The target, a DUF2948 domain-containing protein from Alphaproteobacteria, offers a binder two kinds of surface at once. Exposed strands carry a nonpolar strip (Ile45, Val47, Leu74, Gly76, Cys78, with Leu143 in a nearby loop), while charged residues of both signs crowd around it: Arg4, Arg9 and Arg13 on one hand, Asp3, Asp34, Glu36 and Asp137 on the other. A binder must cover the strip without burying unpaired polar groups, and must match each charge at the rim with its opposite.

Target sequence: MHDRAGQLRLLARDEADVAVVSALLQDAIIPGADMEFNRKTNQFIIVANRFCWEIPPLDGVKSSDGKPVHERRLCGICIGHVAAVKHHNWPDMRQDALFNLLALRHIDMAEQAGEGVGLQFEFSGGSSLRLLTDEIDITLADLDAGHPTSLQPAHDV

The starting binder was a 94-residue helical minibinder. Its second helix lay along the strands, and its third helix reached the loops and the edge near Arg9.

Starting binder sequence: SDRELEELLASIEEFAESIDDRYERNLFQIIIAFVRRMMRSGRLTPEGREQLRRVVREFMAAAARDDAGEDDPERREKRAELFALLRELDRALR

Here is the predicted structure of the unmutated complex.
């Protein structure tokens, strides 16, 4: 996908790659309806609204209050080799719940059954999702050309 | 119809299992899952359909760029089948 500079096409295969994916996905907005575990393929699939941290603000464009204008893009995430999905503090809300992703973490599970990887998605509001995998296998791809946003996510120091 | 769309998605999913490239195979799975989720959540409105059609067309455009340098006849034939299925999906989302 090369229509615009910085459109993502990534494979993540180790812990260092997980940290990169986490930074790229910080403050992504994910509808609950757009998360799915496919047990036939052992894949967990997410479609997220990604804030494009890696792309400079649009040249010559300002919001009405003078702030830089950035982009959000639809981004697909496919995690392979998923044996189980565990939810913590998960809302019993319908498909219209929206999750704000804060971080993706690698969890060391080496002490359990001699092997395994935990990939944990941590959301604002205290919800989390943990995937138990045989190995790290993450595909991340921007799916569209994006749209402007002047609402940059806030960061604490 | 939703029935015809689901049959097409199942055909695309079966084809995707034959794709050797992990990134490309997984991208197909992402697109299939997104269409199914939109359909099952009642979001196949005209706006939702057009959003999905843009996703499909962006994927076709990227695949066409990657194909421009492909010399292997077997891989070219698989890509022709890919494009045919993606064009059917785009048409079905109208």
């Amino acid at each position: 996908m090369h229509d615009r500079a910085g459109q993502l096409r990534l494979l993540a295969r180790d812990e260092a790659d997980v940290a990169v994916v986490s930074a790229l996905l910080q403050d992504a907005i994910i509808p609950g309806a757009d998360m799915e575990f496919n047990r036939k393929t052992n894949q967990f699939i997410i479609v997220a609204n990604r804030f494009c941290w890696e792309i400079p603000p649009l040249d010559g464009v300002k919001s009405s209050d003078g702030k830089p204008v950035h982009e959000r893009r639809l981004c697909g995430i496919c995690i392979g080799h998923v044996a189980a999905v565990k939810h913590h503090n998960w809302p019993d809300m319908r498909q219209d719940a929206l999750f704000n992703l804060l971080a993706l973490r690698h969890i060391d599970m080496a002490e359990q059954a001699g092997e395994g990887v935990g990939l944990q998605f941590e959301f604002s509001g205290g919800s989390s999702l943990r995937l138990l995998t045989d190995e790290i296998d993450i595909t991340l791809a921007d799916l569209d050309a994006g749209h402007p946003t002047s609402l940059q996510p806030a960061h604490d120091v | 119809s939703d029935r015809e769309l689901e049959e097409l998605l199942a055909s695309i999913e079966e084809f995707a299992e034959s794709i050797d490239d992990r990134y490309e195979r997984n991208l197909f799975q992402i697109i299939i899952a997104f269409v199914r989720r939109m359909m099952r959540s009642g979001r196949l409105t005209p706006e939702g359909r057009e959003q999905l059609r843009r996703v499909v067309r962006e994927f076709m455009a990227a695949a066409a760029r990657d194909d421009a340098g492909e010399d292997d006849p077997e891989r070219r034939e698989k890509r022709a089948e890919l494009f045919a299925l993606l064009r059917e999906l785009d048409r079905a989302l109208r």

Nothing here was measured in a laboratory: the structures are models, and each effect was judged by how a structure prediction model scored the interface.

## Variant 1: R22E + N26K

Both substitutions fell on the binder's helix 2. Arg22 formed a salt bridge with the target's Asp137, though it also sat near the like-charged Arg13. Asn26 hydrogen-bonded to the target's Gln43 and Thr139 and lay against Cys78 and Thr139.

The predicted effect was strongly negative, and the baseline stayed as it was. Glu22 now paired with Arg13 but faced Asp137, a like charge. Lys26 took over the salt bridge to Asp137 yet lost the hydrogen bonds of Asn26. Those lost bonds and the new repulsion may both have contributed; the pair cannot be separated.

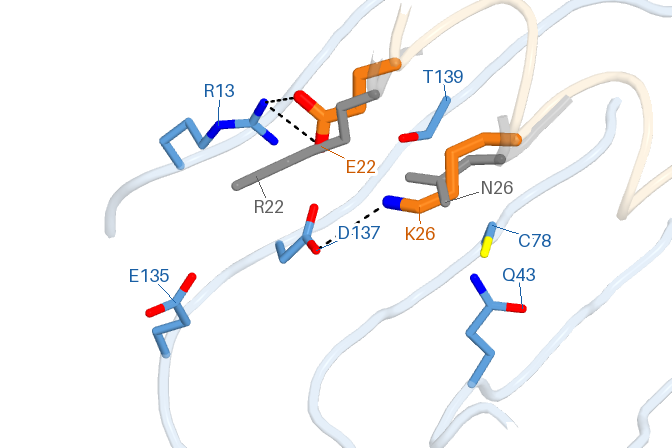
R22E + N26K in close-up, with the old side chains in gray, the new ones in orange and target residues including Arg13, Gln43, Asp137 and Thr139 in blue. In every panel, a dashed line is a polar contact in that particular model; the text follows the consensus of the predictions, so the two can differ.

## Variant 2: Y23Q + R43K

Tyr23, on helix 2, rested its ring against the target's Arg9, Leu11, Thr139 and Ala141. Arg43, in the loop after that helix, formed a salt bridge with the target's Asp34.

The modelled interaction became far weaker, so neither substitution was kept. Gln23 only grazed the surface that the tyrosine had covered, and Lys43 made no steady contact despite keeping its positive charge. Loss of the broad aromatic contact is a plausible cause, but the change at 43 came with it.

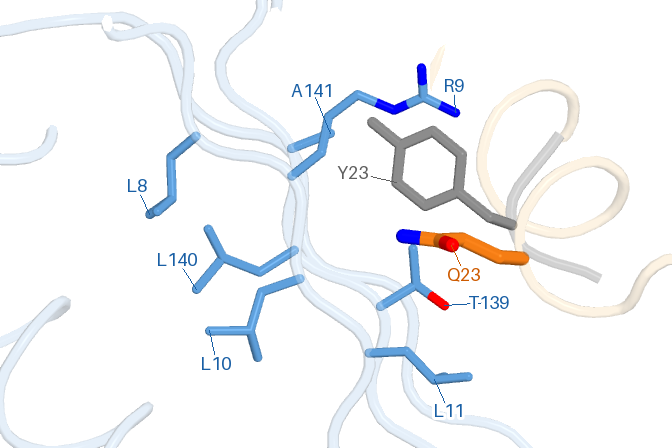
Y23Q in close-up, beside the target's Arg9, Leu11, Thr139 and Ala141.

## Variant 3: R43V + R65Q

Arg43 was again paired with the target's Asp34. Arg65, on helix 3, formed a salt bridge with the target's Asp3.

Here too the predicted effect was strongly negative, and the baseline did not change. Neither Val43 nor Gln65 held a steady contact with the target. Both new side chains are uncharged, so the loss of two salt bridges at once may explain the drop, without showing which mattered more.

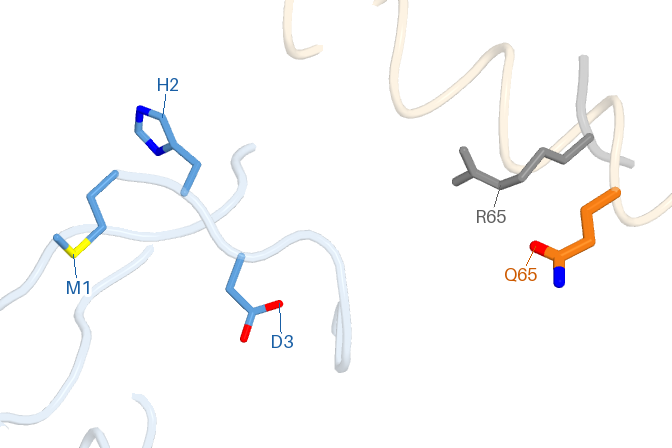
R65Q in close-up, near the target's Met1, His2 and Asp3.

## Variant 4: N26D + F34Y

Asn26 still held its hydrogen bonds to the target's Gln43 and Thr139. Phe34, further along helix 2, lay against the target's Val47 and Leu74.

The modelled interaction grew stronger, and both substitutions were carried into the new baseline. Asp26 kept the hydrogen bonds and the contacts with Cys78 and Thr139, although it sat close to the like-charged Asp137. Tyr34 kept its nonpolar contacts and also touched Asp34. The contacts do not show clearly where the gain came from.

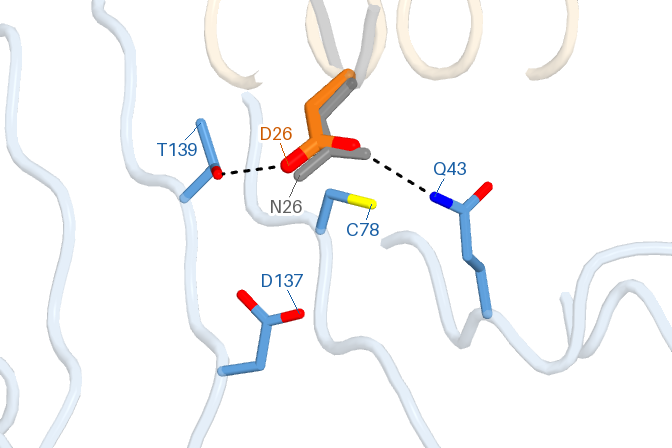
N26D in close-up, with the target's Gln43, Cys78, Asp137 and Thr139.

## Variant 5: D26S + R37A

Asp26 hydrogen-bonded to the target's Gln43 and Thr139. Arg37, on helix 2, formed a salt bridge with the target's Glu36 and a hydrogen bond to the backbone of Ala33.

The predicted effect was close to neutral, and the baseline was retained. Ser26 kept only the hydrogen bond to Thr139, while Ala37 did little more than brush Ala33 and Asp34. Perhaps neither the Gln43 bond nor the Arg37 salt bridge contributed much, unless two opposing effects cancelled.

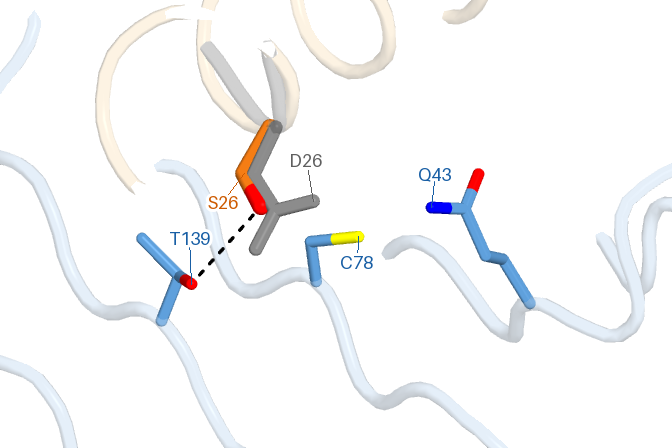
D26S in close-up, with the target's Gln43, Cys78 and Thr139.

## Variant 6: I30Y + D66E

Ile30, in the middle of helix 2, nestled against the target's Ile45, Gly76, Cys78 and Leu143. Asp66, on helix 3, formed a salt bridge with the target's Arg9.

The modelled interaction weakened severely, and the baseline stood. The model placed the variant too uncertainly for its contacts to be read. One possibility is that tyrosine, larger than isoleucine and carrying a polar hydroxyl, did not suit the nonpolar site; this variant alone cannot rule out a part for D66E.

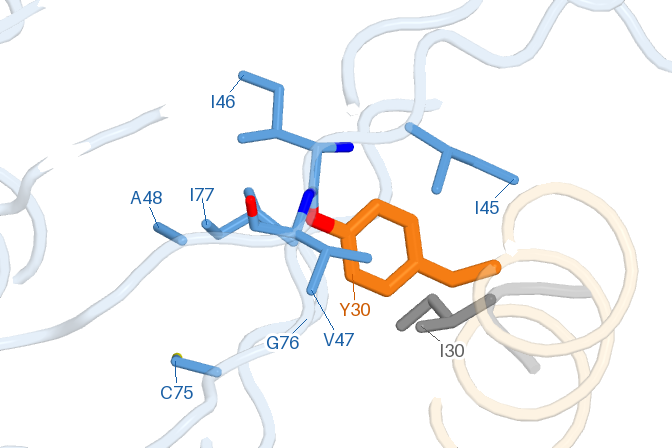
I30Y laid onto the earlier design's pose, near the target's Ile45, Val47, Gly76 and Ile77.

## Variant 7: R37M + E58N

Arg37 still paired with the target's Glu36 and bonded to the backbone of Ala33. Glu58, on helix 3, formed a salt bridge with the target's Arg4.

The predicted effect was positive, and both substitutions joined the baseline. Met37 lay across Asp34, Met35, Glu36 and Ile45. Asn58 hydrogen-bonded to Gln7 and to the backbone of Leu143, and touched Leu143 as well. Nonpolar contact at 37 and new hydrogen bonds at 58 are both reasonable sources of the gain, which cannot be divided between them.

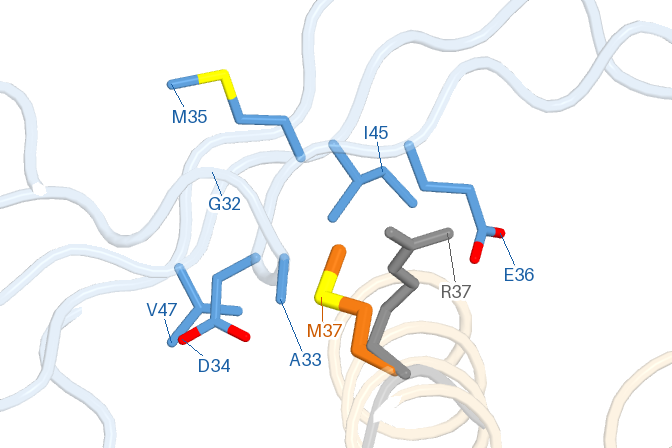
R37M in close-up, with the target's Asp34, Met35, Glu36 and Ile45.

## Variant 8: M37L + V55Y

Met37 covered the target's Asp34, Met35, Glu36 and Ile45. Val55, on helix 3, touched the target's Leu143.

The modelled interaction became weaker, and the baseline was left alone. Leu37 kept contact only with Asp34. Tyr55 touched Leu74, Leu143 and Asp144, but Asn58 nearby lost its hydrogen bond to Gln7 and its packing against Leu143. The shorter leucine may simply have covered less surface, though the disturbance around 58 could matter equally.

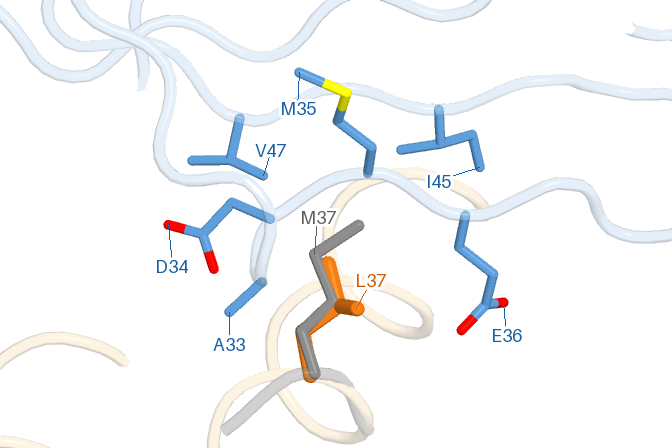
M37L in close-up, with the target's Asp34, Met35, Glu36 and Ile45.

## Variant 9: R22K + A33V

Arg22 held its salt bridge with the target's Asp137, near Arg13. Ala33, on helix 2, touched the target's Ile45.

The predicted effect was about neutral, and the baseline was unchanged. Lys22 preserved the salt bridge and Val33 the contact with Ile45. Keeping the positive charge at 22 and a small nonpolar group at 33 probably explains why so little shifted.

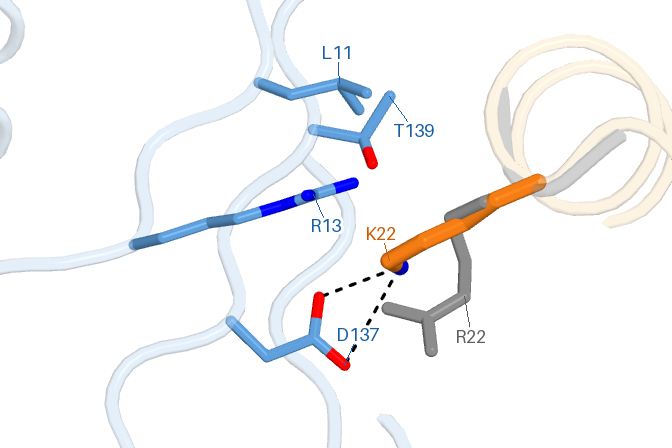
R22K in close-up, with the target's Leu11, Arg13, Asp137 and Thr139.

## Variant 10: A33H + R65E

Ala33 touched the target's Ile45. Arg65 paired with the target's Asp3 while lying against the like-charged Arg4.

The modelled interaction was neither clearly stronger nor weaker, and the baseline remained. His33 gained hydrogen bonds to Glu36 and Asn38 and still reached Ile45. Glu65 exchanged the salt bridge with Asp3 for one with Arg4. With charges of both signs close by, either sign at 65 may find a partner.

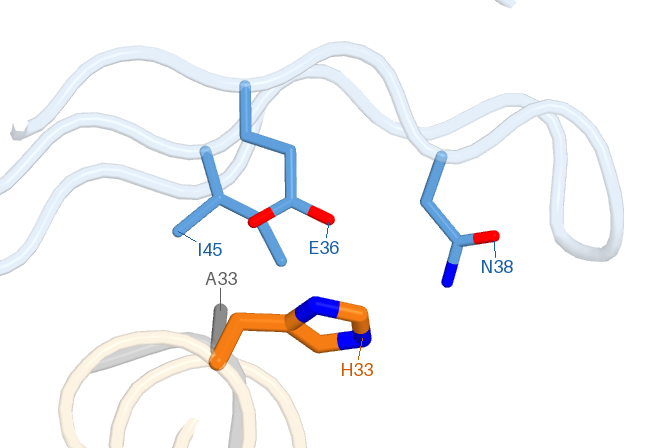
A33H in close-up, with the target's Glu36, Asn38 and Ile45.

## Variant 11: R36I + D66E

Arg36, on helix 2, made only marginal contact with the target's Glu36. Asp66 formed its salt bridge with the target's Arg9.

The predicted effect was roughly nil, and neither substitution was adopted. Ile36 was as peripheral as the arginine, and Glu66 kept the salt bridge, as expected from a side chain of the same charge. This makes D66E a less likely culprit in variant 6.

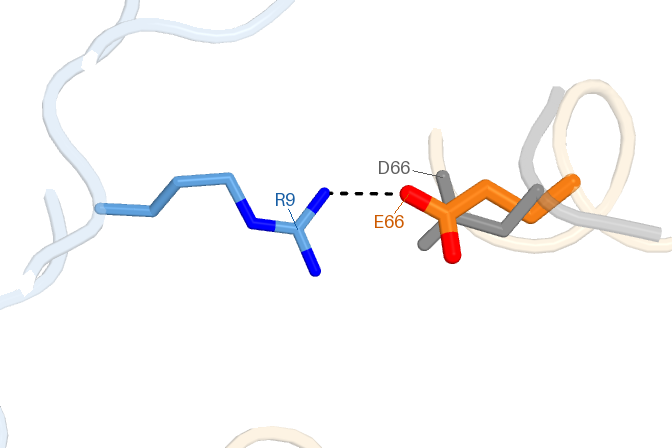
D66E in close-up, with the target's Arg9.

## Variant 12: Y23F + A62M

Tyr23 lay against the target's Arg9, Thr139 and Ala141. Ala62, on helix 3, had no steady contact with the target.

The modelled interaction held about level, and the baseline was kept. Phe23 retained all three contacts, and Met62 added one with Arg9. The aromatic ring at 23 seems to matter more than its hydroxyl.

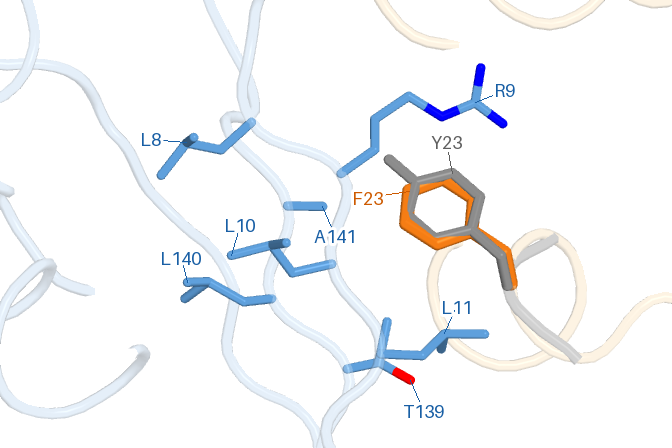
Y23F in close-up, with the target's Arg9, Thr139 and Ala141.

## Variant 13: R43Y + N58Y

Arg43 paired with the target's Asp34. Asn58 hydrogen-bonded to the target's Gln7 and to the backbone of Leu143.

The predicted effect was negative, and the baseline persisted. Tyr43 only skimmed Ala33, Gln95 and Asp96. Tyr58 touched Gln7, Leu143, Asp144 and Ala145, but without the hydrogen bonds. More contact at 58 evidently did not make up for the lost salt bridge and hydrogen bonds together.

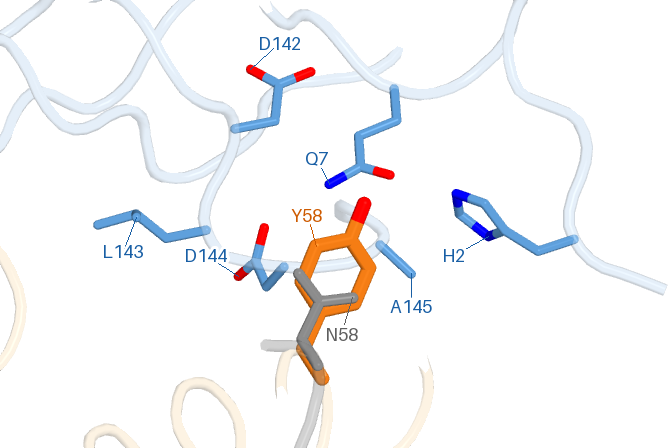
N58Y in close-up, with the target's Gln7, Leu143, Asp144 and Ala145.

## Variant 14: I30H + A33S

Ile30 sat against the target's Gly76, Cys78 and Leu143, and Ala33 against Ile45.

The modelled interaction was greatly weakened, and both substitutions were dropped. His30 touched the same residues plus Ile77, and Ser33 still met Ile45, so the contacts alone do not explain the loss. A polar ring in nonpolar surroundings is a likely reason, especially as position 33 had accepted valine and histidine.

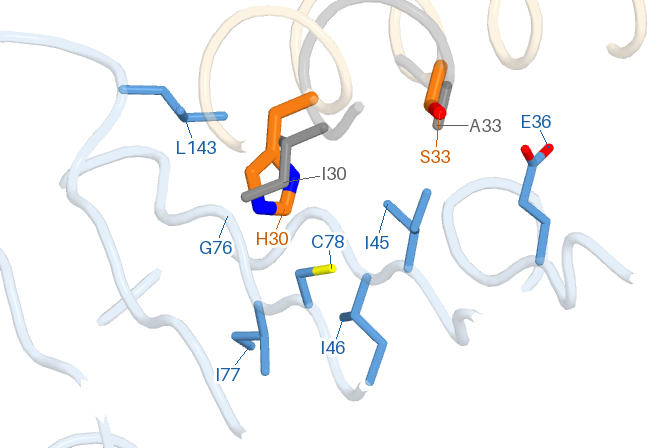
I30H + A33S in close-up, with the target's Ile45, Gly76, Ile77, Cys78 and Leu143.

## Variant 15: R22K + L27N

Arg22 paired with the target's Asp137. Leu27, on helix 2, made only slight contact with the target's Ala141 and Leu143.

The predicted effect was again near neutral, and the baseline stood. Lys22 kept the salt bridge and touched Leu11; Asn27 remained as marginal as the leucine. A side chain with so little contact probably has little influence on the interface.

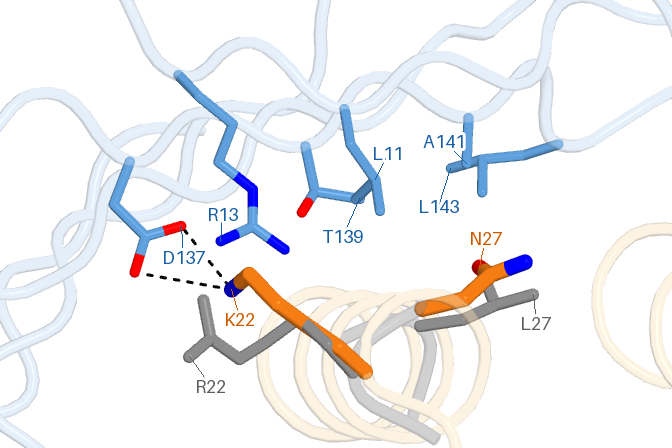
R22K + L27N in close-up, with the target's Leu11, Asp137, Ala141 and Leu143.

## The design after the last variant

The best design was therefore the baseline set by variant 7. It carried N26D, F34Y, R37M and E58N, and its interface was predicted to be stronger than that of the start.

Final binder sequence: SDRELEELLASIEEFAESIDDRYERDLFQIIIAYVRMMMRSGRLTPEGREQLRRVVRNFMAAAARDDAGEDDPERREKRAELFALLRELDRALR

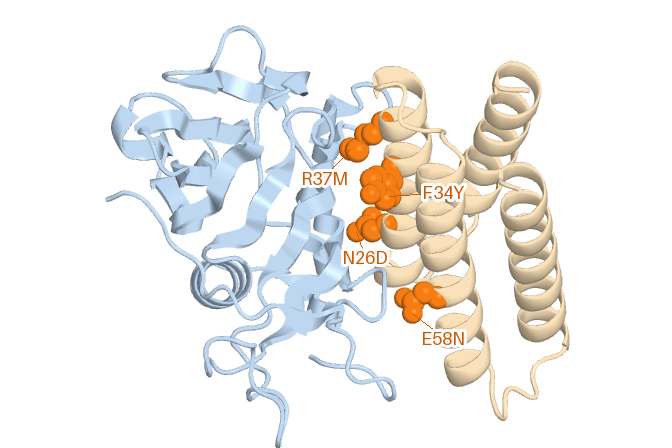
The whole final complex, target in pale blue and binder in pale orange, with the side chains that differ from the start as orange spheres.

## What this target wants from a binder

The predictions favor a nonpolar core on helix 2. Position 30 should stay isoleucine, facing Gly76, Cys78 and Leu143: both variants with a polar ring there fell sharply. Position 23 wants an aromatic ring over Arg9, Thr139 and Ala141, with or without a hydroxyl. Tyrosine at 34 and methionine at 37 belong to improved designs, but each arrived with a partner, so their separate worth is unproven.

Around that core, charge should be matched. Position 22 wants a positive side chain for Asp137; lysine served as well as arginine. Position 66 wants a negative one for Arg9. Position 65 accepted either sign, but the uncharged glutamine appeared only in a much weaker variant. Arginine at 43 is the safer choice opposite Asp34, since every replacement came in a weakened variant, always with a second change.

Small hydrogen-bonding side chains suit position 26, where aspartate and serine fared alike, and asparagine suits 58. Position 33 tolerated several side chains, and 27 and 36 appear peripheral. Above all, the predictions advise against polar rings at 30, loss of the aromatic ring at 23, and trading hydrogen bonds at 58 for bulk.